The target is a DUF86 domain-containing protein from Cyanobacteriota.

Target sequence: MPSRNWRFRVQDMVQAINSIQNRVADLTFSEFQNNETIAKAVFYDFLIIGEAAINIPPEIQLRYPNIPWRVVADMRNVMAHEYFQVNQRIVWNTIENNLAELMRQLEELIAEEEFLNFIGLTQPAHFSCRVL

Starting minibinder sequence: MSEEERKMLYFEAFQATLELVYDFGLPKEARREFIEVLFAKIAKLMEEGGTEEAREKFLEEFMEKFMKILEKAGAKKKEELAEKVRKILEGLV

This is the structural model for those sequences.
């Protein structure tokens, strides 16, 4: 049976995305930029997302090639660089433009992997390629 | 049809209907309930051996529960979503 530890890592990603979205829900970019406590919390949540993505097995990543696993795993380094350059526009644009779709993709992954486990299907290593 | 081919068919139907439900924008609670009901009905279908009678019963019972989920959620255009979901699941019948 596949390890269940990587499923917890995906749930960590979903929880961190939800936290970011809740923290900034009623903010403008200027308000975000001027609130050091929120900015640090958002930065920490991006570190969680990136670290969790590093721990997703390659075979799971291959099943969901539309999820940008490499980019997500690099969020820790990208966010640290942009945060220390005191230019948070990249962080804000990621929040506004990318997190909702990533959240949806991860939630679909969770549901689909749970279903695969339930039905006991032999490893479907190429089912993503069938979509192509 | 082999057991593996049937399981792949179930997975493909689950995946396709889940995509429709997410694209439609159902509230999170309705999506969760959809998943739970579909899991339970496919489990029953598999337990009953996937016979023609079990497949027809599966479709009728699932669609009845799905319409209740859509009504509870206040879904706009619920009949349109339900018809799309039905067409996908008819591939299991």
């Amino acid at each position: 049976m596949p390890s269940r530890n990587w499923r917890f890592r995906v749930q960590d990603m979903v929880q961190a995305i939800n936290s970011i979205q809740n923290r900034v829900a009623d903010l403008t970019f200027s308000e975000f930029q001027n609130n050091e406590t929120i900015a640090k919390a958002v930065f920490y949540d991006f570190l969680i997302i990136g670290e969790a993505a590093i721990n997703i097995p390659p075979e799971i990543q291959l099943r969901y090639p539309n999820i940008p696993w490499r980019v997500v795993a690099d969020m820790r380094n990208v966010m640290a660089h942009e945060y220390f350059q005191v230019n948070q526009r990249i962080v804000w644009n990621t929040i506004e433009n990318n997190l909702a779709e990533l959240m949806r993709q991860l939630e679909e992954l969770i549901a689909e992997e749970e279903f695969l486990n339930f039905i006991g299907l032999t490893q479907p290593a190429h089912f993503s390629c069938r979509v192509l | 049809m082999s057991e593996e081919e049937r399981k792949m068919l179930y997975f493909e139907a689950f995946q396709a209907t889940l995509e429709l439900v997410y694209d439609f924008g159902l509230p999170k609670e309705a999506r969760r309930e959809f998943i739970e009901v579909l899991f339970a009905k496919i489990a029953k279908l598999m337990e009953e051996g996937g016979t023609e009678e079990a497949r027809e019963k599966f479709l009728e019972e699932f669609m009845e529960k799905f319409m209740k989920i859509l009504e509870k959620a206040g879904a706009k255009k619920k009949e349109e979503l339900a018809e799309k979901v039905r067409k996908i699941l008819e591939g299991l019948v």

All structures described here, and the effects of all mutations, are computational predictions rather than measurements.

## Design 1: position 23

Asp23→Tyr is predicted to bind far more weakly than the starting design, which serves as the template until a variant outperforms it. Asp23, on the binder's first helix, forms a salt bridge with target Arg104. With tyrosine, the binder cannot be placed reliably on the target, plausibly because a bulky, neutral ring cannot replace the carboxylate in that charge pair.

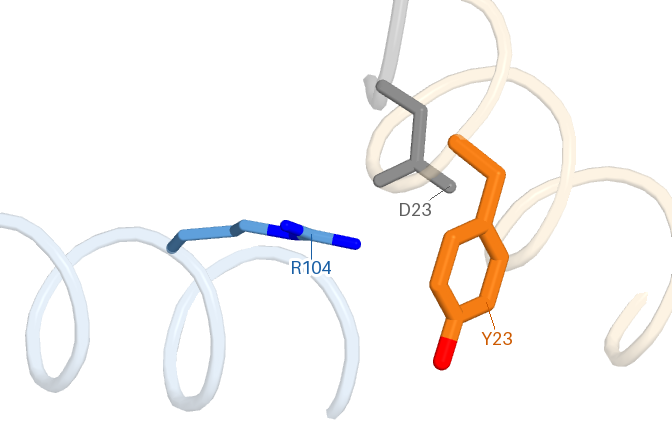
Asp23→Tyr overlaid on the template's pose near target Arg104, with the old side chain in gray, the new one in orange and the target in blue. Dashes in these pictures mark polar contacts in a single prediction; the text follows the consensus of the predictions, so the two can differ.

## Design 2: position 19

Glu19→Trp underperforms the template in silico. Glu19, also on the binder's first helix, only grazes target Arg104, yet the tryptophan variant has no dependable docked position. Losing a negative charge near the arginine may contribute, as may the bulk of the indole ring.

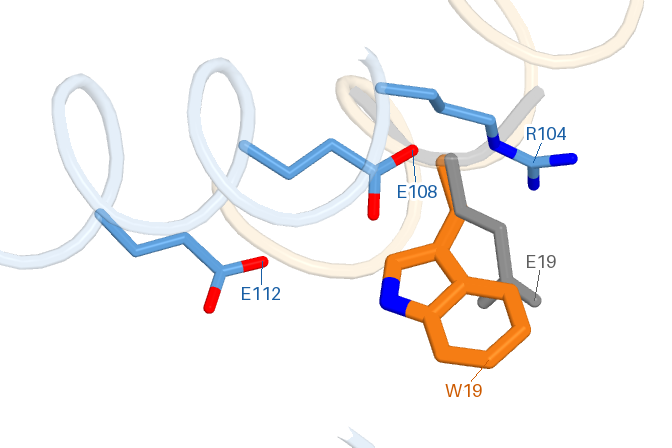
Glu19→Trp overlaid on the template's pose, with target Arg104, Glu108 and Glu112.

## Design 3: position 23

With Asp23→Leu, predicted binding is much weaker. Leucine suits a helix but cannot form the salt bridge to target Arg104, and the binder's placement becomes uncertain. Since an aliphatic side chain fares poorly just as an aromatic one does, the missing carboxylate is the likelier common cause.

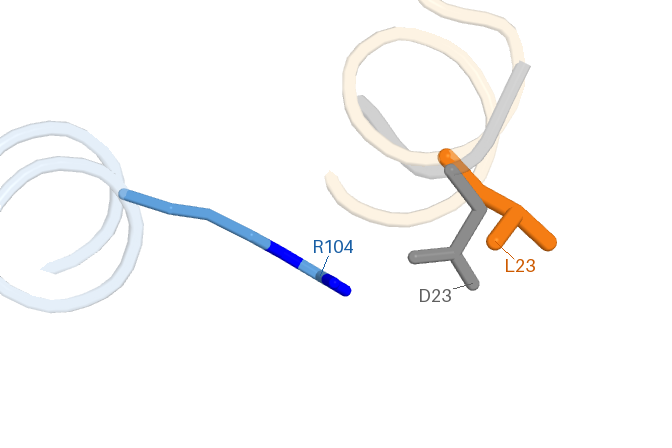
Asp23→Leu superimposed on the template, beside target Arg104.

## Design 4: positions 12 and 14

Glu12→Trp + Phe14→Trp underperforms by a wide margin in silico. On the template's first helix, Phe14 rests against target Ala111, Glu112 and Phe115, while Glu12 has no consistent partner. The variant yields no well-defined complex. Tryptophan may be too large for the space Phe14 fills, but the effects of the two mutations cannot be separated.

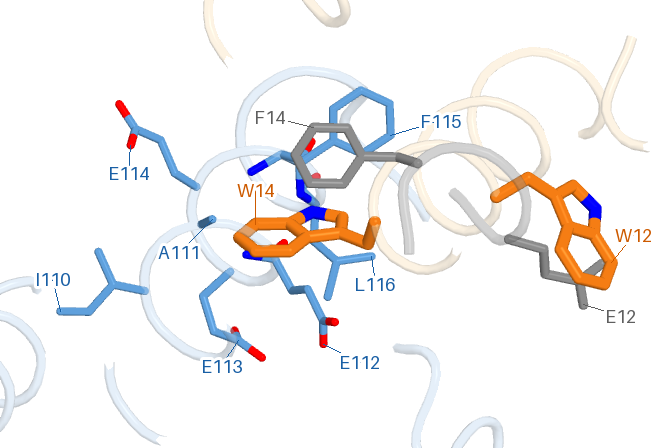
Glu12→Trp + Phe14→Trp overlaid on the template's pose, along target residues Ile110 to Leu116.

## Design 5: position 7

Lys7→Val is expected to weaken binding sharply. Early in the binder's first helix, Lys7 donates a hydrogen bond to the backbone of target Ile119 and lies against Ile119 and Leu121, where the target's helix gives way to a loop. Valine is short and has no side-chain donor, which may explain why the variant finds no convincing binding mode.

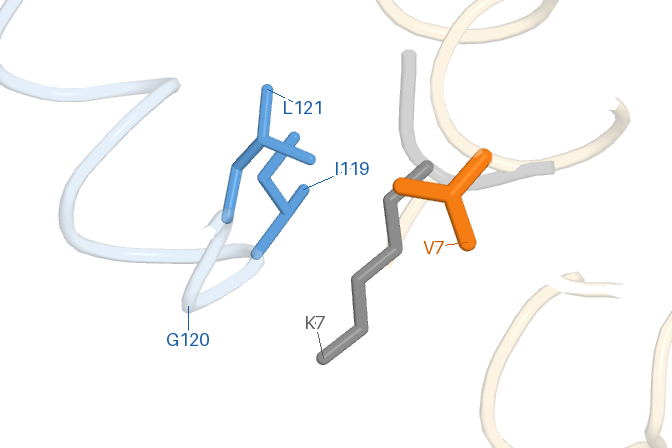
Lys7→Val superimposed on the template, with target Ile119, Gly120 and Leu121.

## Design 6: position 11

Phe11→His falls far below the template in silico. Phe11 projects from the binder's first helix onto target Glu112, Phe115 and Leu116. Histidine retains a flat ring, but the complex is no longer modelled with confidence. Its polar imidazole is probably a poor partner for this largely hydrophobic patch.

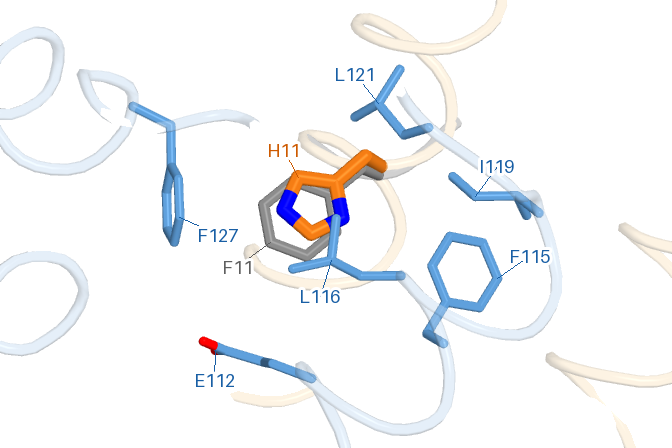
Phe11→His overlaid on the template's pose, with target residues including Glu112, Phe115 and Leu116.

## Design 7: position 23

The Asp23→Lys design is predicted to bind far more weakly. It puts a positive charge where the binder's aspartate pairs with target Arg104, and no reliable pose results. Repulsion is possible, but it is not needed to explain the result: tyrosine, leucine and lysine all remove the negative charge, and all incur a large penalty.

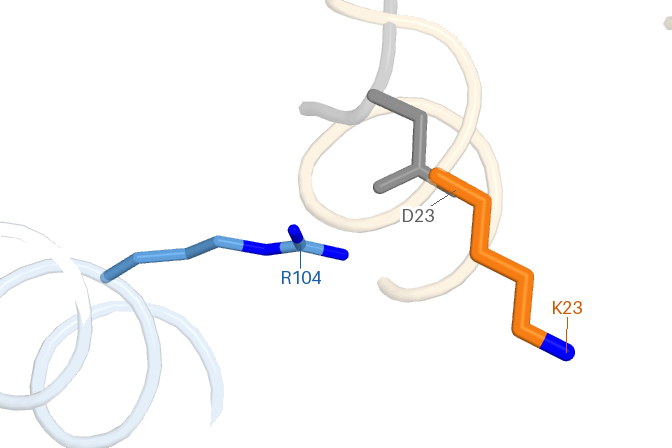
Asp23→Lys superimposed on the template, next to target Arg104.

## Design 8: position 12

Glu12→Ala strongly underperforms in silico. The binder's Glu12 makes no persistent contact with the target, yet the alanine variant cannot be docked with any certainty, so the contacts do not explain this loss. The result also cautions against blaming Phe14→Trp alone for design 4, which likewise lacks Glu12.

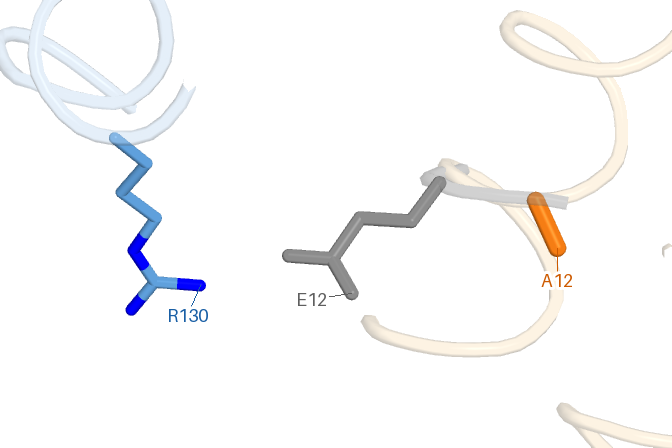
Glu12→Ala overlaid on the template's pose, with target Arg130.

## Design 9: position 7

For Lys7→Trp, computed binding is much weaker than the template's. Tryptophan offers ample nonpolar surface for target Ile119 and Leu121, but the binder's position is left unresolved. As both small and large hydrophobic replacements do badly, the site seems to favor lysine's flexible chain, tipped with a donor that reaches the target backbone.

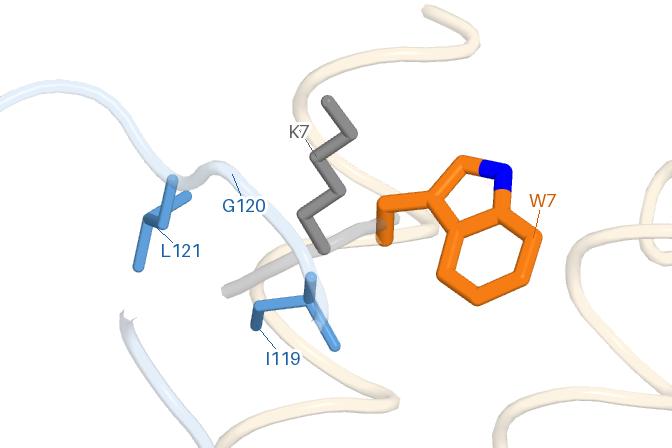
Lys7→Trp superimposed on the template, near target Ile119, Gly120 and Leu121.

## Design 10: positions 11 and 35

Phe11→Leu + Ile35→Ala underperforms severely in silico. The binder loses the ring that meets target Glu112, Phe115 and Leu116, along with most of a second-helix side chain that brushes target Ala111. No trustworthy complex emerges. Leucine may fit poorly, or alanine may loosen the binder's own packing; neither mutation is tested alone.

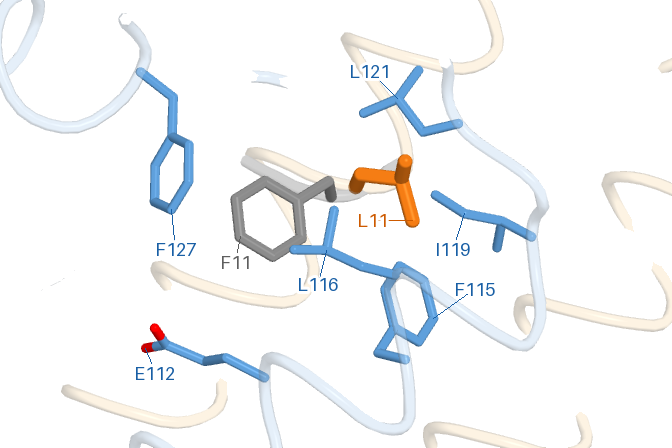
Phe11→Leu overlaid on the template's pose, with target residues including Glu112, Phe115 and Leu116.

## Design 11: position 11

Phe11→Val leaves predicted binding about the same, and the template is retained. Valine gives up target Glu112, keeps Phe115 and Leu116, and adds Ile119, Leu121 and Phe127. Elsewhere, binder Tyr10 gains contact with target Ile119 and binder Ile35 with target Ala111, while binder Gln15 loses its hydrogen bond to target Glu112. These changes appear to balance. Set beside histidine, valine suggests that nonpolar character matters more here than aromaticity.

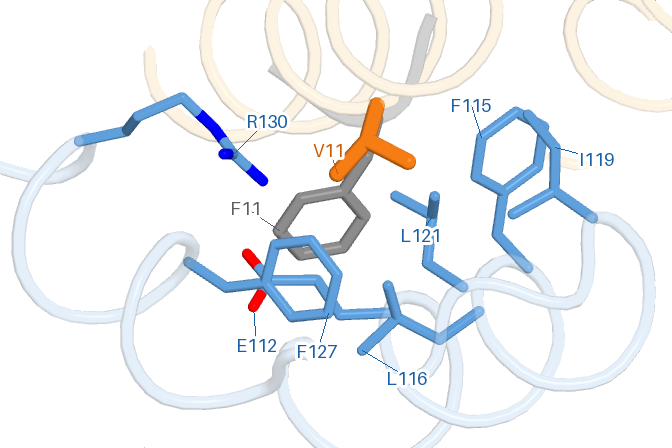
Phe11→Val among target residues including Phe115, Leu116, Ile119, Leu121 and Phe127.

## Design 12: positions 22 and 50

Tyr22→Phe + Gly50→Lys is predicted to bind far more weakly. Tyr22, on the template's first helix, lies against target Glu107 and Glu108, whereas Gly50 sits in a binder loop without a regular target partner. The variant's pose is too uncertain to interpret. Either removing a hydroxyl near the glutamates or restricting a flexible loop could be responsible.

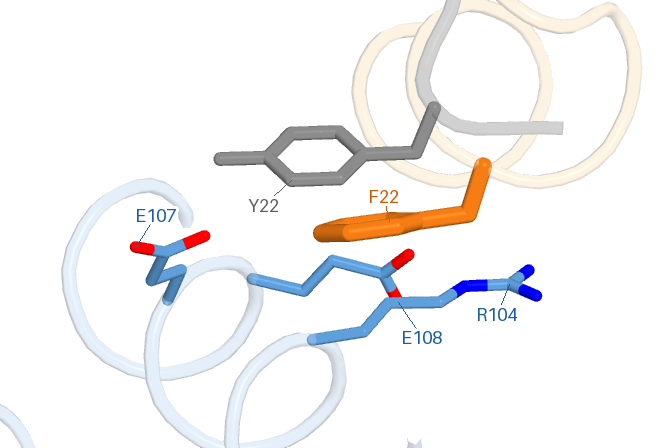
Tyr22→Phe superimposed on the template, with target Arg104, Glu107 and Glu108.

## Design 13: position 39

Phe39→Lys outperforms the template by a wide margin in silico and becomes the new template. On the binder's second helix, Phe39 contacts target Glu114, Phe115 and Phe118; lysine keeps only the two phenylalanines. Its methylene chain can lie against their rings, while its positive charge may complement this glutamate-rich target helix. No new salt bridge is modelled, however, so the contacts alone do not account for the size of the gain.

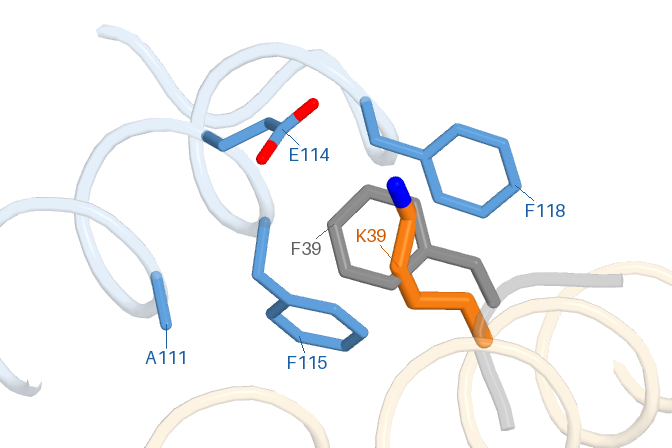
Phe39→Lys with target Ala111, Glu114, Phe115 and Phe118.

## Design 14: positions 15 and 38

Gln15→Lys + Leu38→Phe is predicted to bind more tightly, and both mutations join Lys39 in the template. On the binder's first helix, Lys15 loses glutamine's hydrogen bond to target Glu112 but stays against that residue, where its charge should be welcome. On the second helix, Phe38 reaches target Phe115, whereas Leu38 has no lasting target contact. The gain could come from charge complementarity, added aromatic packing or both.

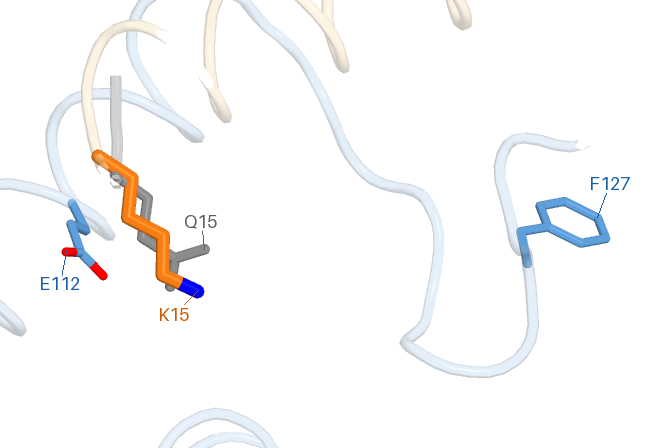
Gln15→Lys beside target Glu112 and Phe127.

## Design 15: positions 11 and 15

Phe11→Ile + Lys15→Arg performs on a par with the template in silico and is not carried forward. Binder Ile11 preserves the contacts with target Glu112, Phe115 and Leu116 and adds Phe127. Binder Arg15 also reaches target Phe127 and forms a salt bridge with Glu112. Additional contacts thus need not improve the prediction, although a branched hydrophobic residue again appears acceptable at position 11.

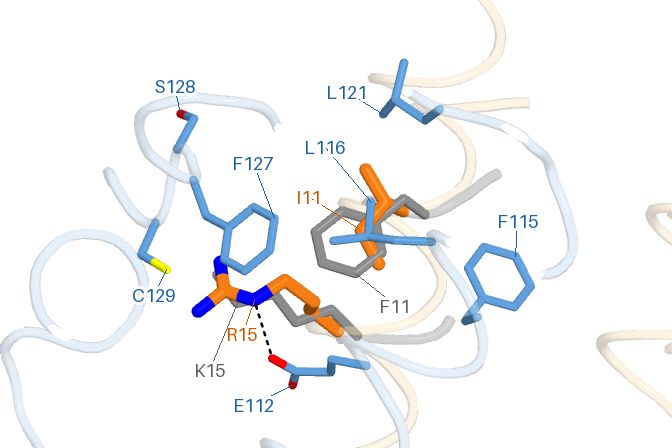
Phe11→Ile + Lys15→Arg with target residues including Glu112, Phe115, Leu116 and Phe127.

## Design 16: position 22

Tyr22→Asn weakens predicted binding. In the current template, Tyr22 lies against target Arg104 and Glu108 and hydrogen-bonds to Glu107. Asparagine touches only Glu108, to which it makes a hydrogen bond, and binder Lys28 gains a salt bridge with target Glu107. These new polar interactions apparently do not make up for the reach and packing surface of tyrosine.

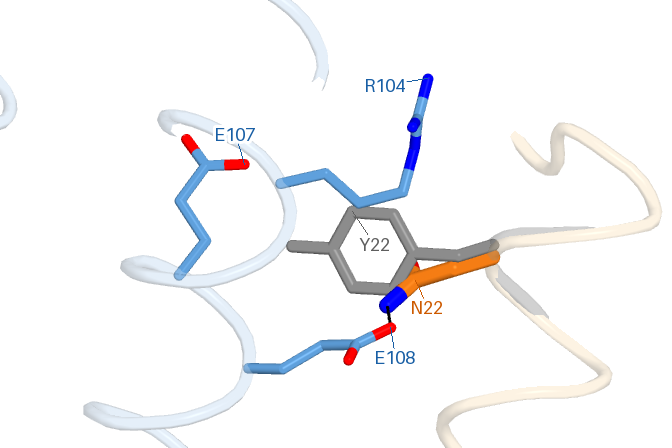
Tyr22→Asn near target Arg104, Glu107 and Glu108.

## Design 17: positions 22 and 39

Tyr22→His + Lys39→Asn underperforms the template in silico. Binder His22 still meets target Arg104 and Glu108 but lacks the hydrogen bond to Glu107. Binder Asn39 keeps target Phe118 and loses Phe115. Each shorter side chain gives up an interaction, so either or both may underlie the decline.

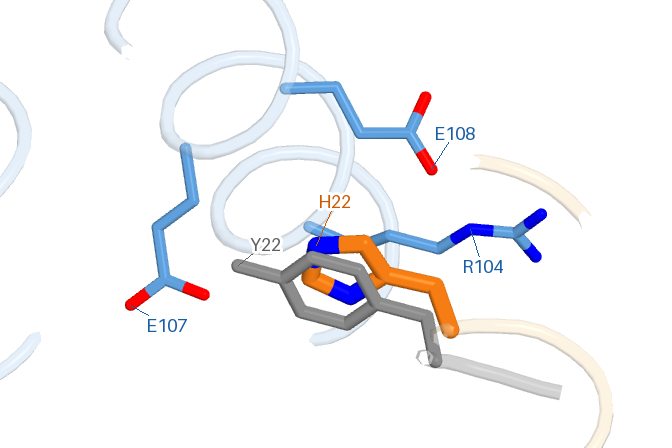
Tyr22→His with target Arg104, Glu107 and Glu108.

## Design 18: position 43

With Ala43→Lys, predicted binding is essentially unchanged, and the template keeps its alanine. Both residues touch target Phe118 from the binder's second helix. The longer side chain finds no further partner, which suggests that this position has room to spare and that added positive charge does not help everywhere.

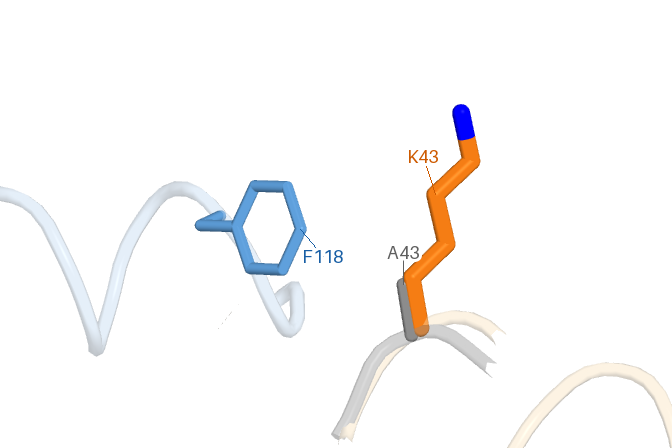
Ala43→Lys beside target Phe118.

## Design 19: position 4

Glu4→Asp roughly matches the template in silico and is not adopted. Near the binder's amino terminus, Glu4 only skims target Leu121 and Gln123. Aspartate settles against Leu121, and binder Met8 picks up target Phe127. The charge is conserved, and these adjustments along the target's loop seem to count for little.

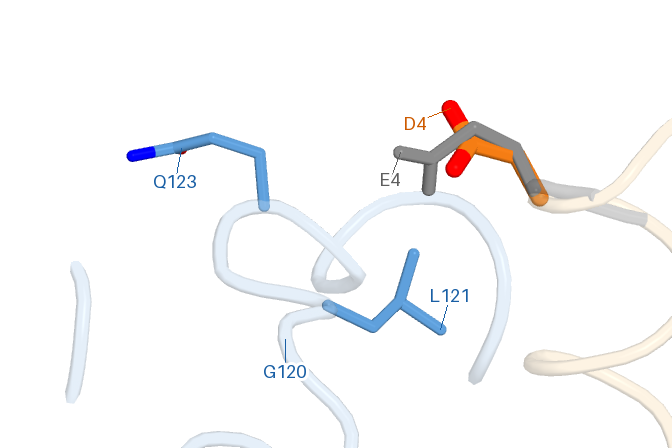
Glu4→Asp with target Gly120, Leu121 and Gln123.

## The final design and the target's preferences

The best design overall is design 14, which carries Gln15→Lys + Leu38→Phe + Phe39→Lys and is predicted to bind far more tightly than the starting design, with a confidently modelled interface.

Final sequence: MSEEERKMLYFEAFKATLELVYDFGLPKEARREFIEVFKAKIAKLMEEGGTEEAREKFLEEFMEKFMKILEKAGAKKKEELAEKVRKILEGLV

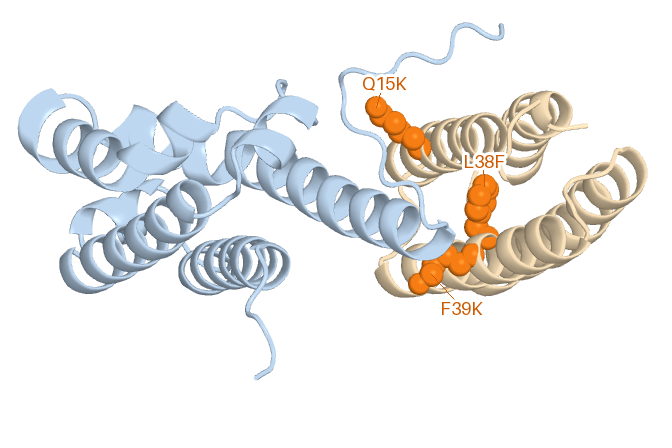
The whole final complex, with the target in pale blue, the binder in pale orange and the side chains that differ from the start as orange spheres.

The predictions favor a binder whose two helices cover a hydrophobic patch centered on target Phe115, which is contacted by binder Tyr10, Phe11, Phe14, Phe38, Lys39 and Ile42. Binder position 11 suits a nonpolar residue: phenylalanine, valine or, at least alongside Arg15, isoleucine. At binder position 39, against target Phe115 and Phe118, lysine is strongly preferred to phenylalanine, the only gain traced to a single mutation. Binder Lys15, facing target Glu112, and binder Phe38 are favored as a pair.

Polar anchors flank this patch. At one end, the predictions favor a long, flexible donor, binder Lys7, which in the final model hydrogen-bonds to the backbone of target Ile119 and Gly120. At the other, they favor a carboxylate, binder Asp23, opposite target Arg104, and a tyrosine at binder position 22 that spans target Arg104, Glu107 and Glu108. Binder Arg31 also pairs with target Glu107, although no mutation tests its contribution.

The changes to avoid in the binder, according to these predictions, are removing the negative charge at position 23, putting hydrophobic residues at position 7 or histidine at position 11, and shortening Tyr22 to asparagine. Glu12→Ala and Glu19→Trp are also disfavored, so a binder residue with little or no target contact cannot be assumed free to change.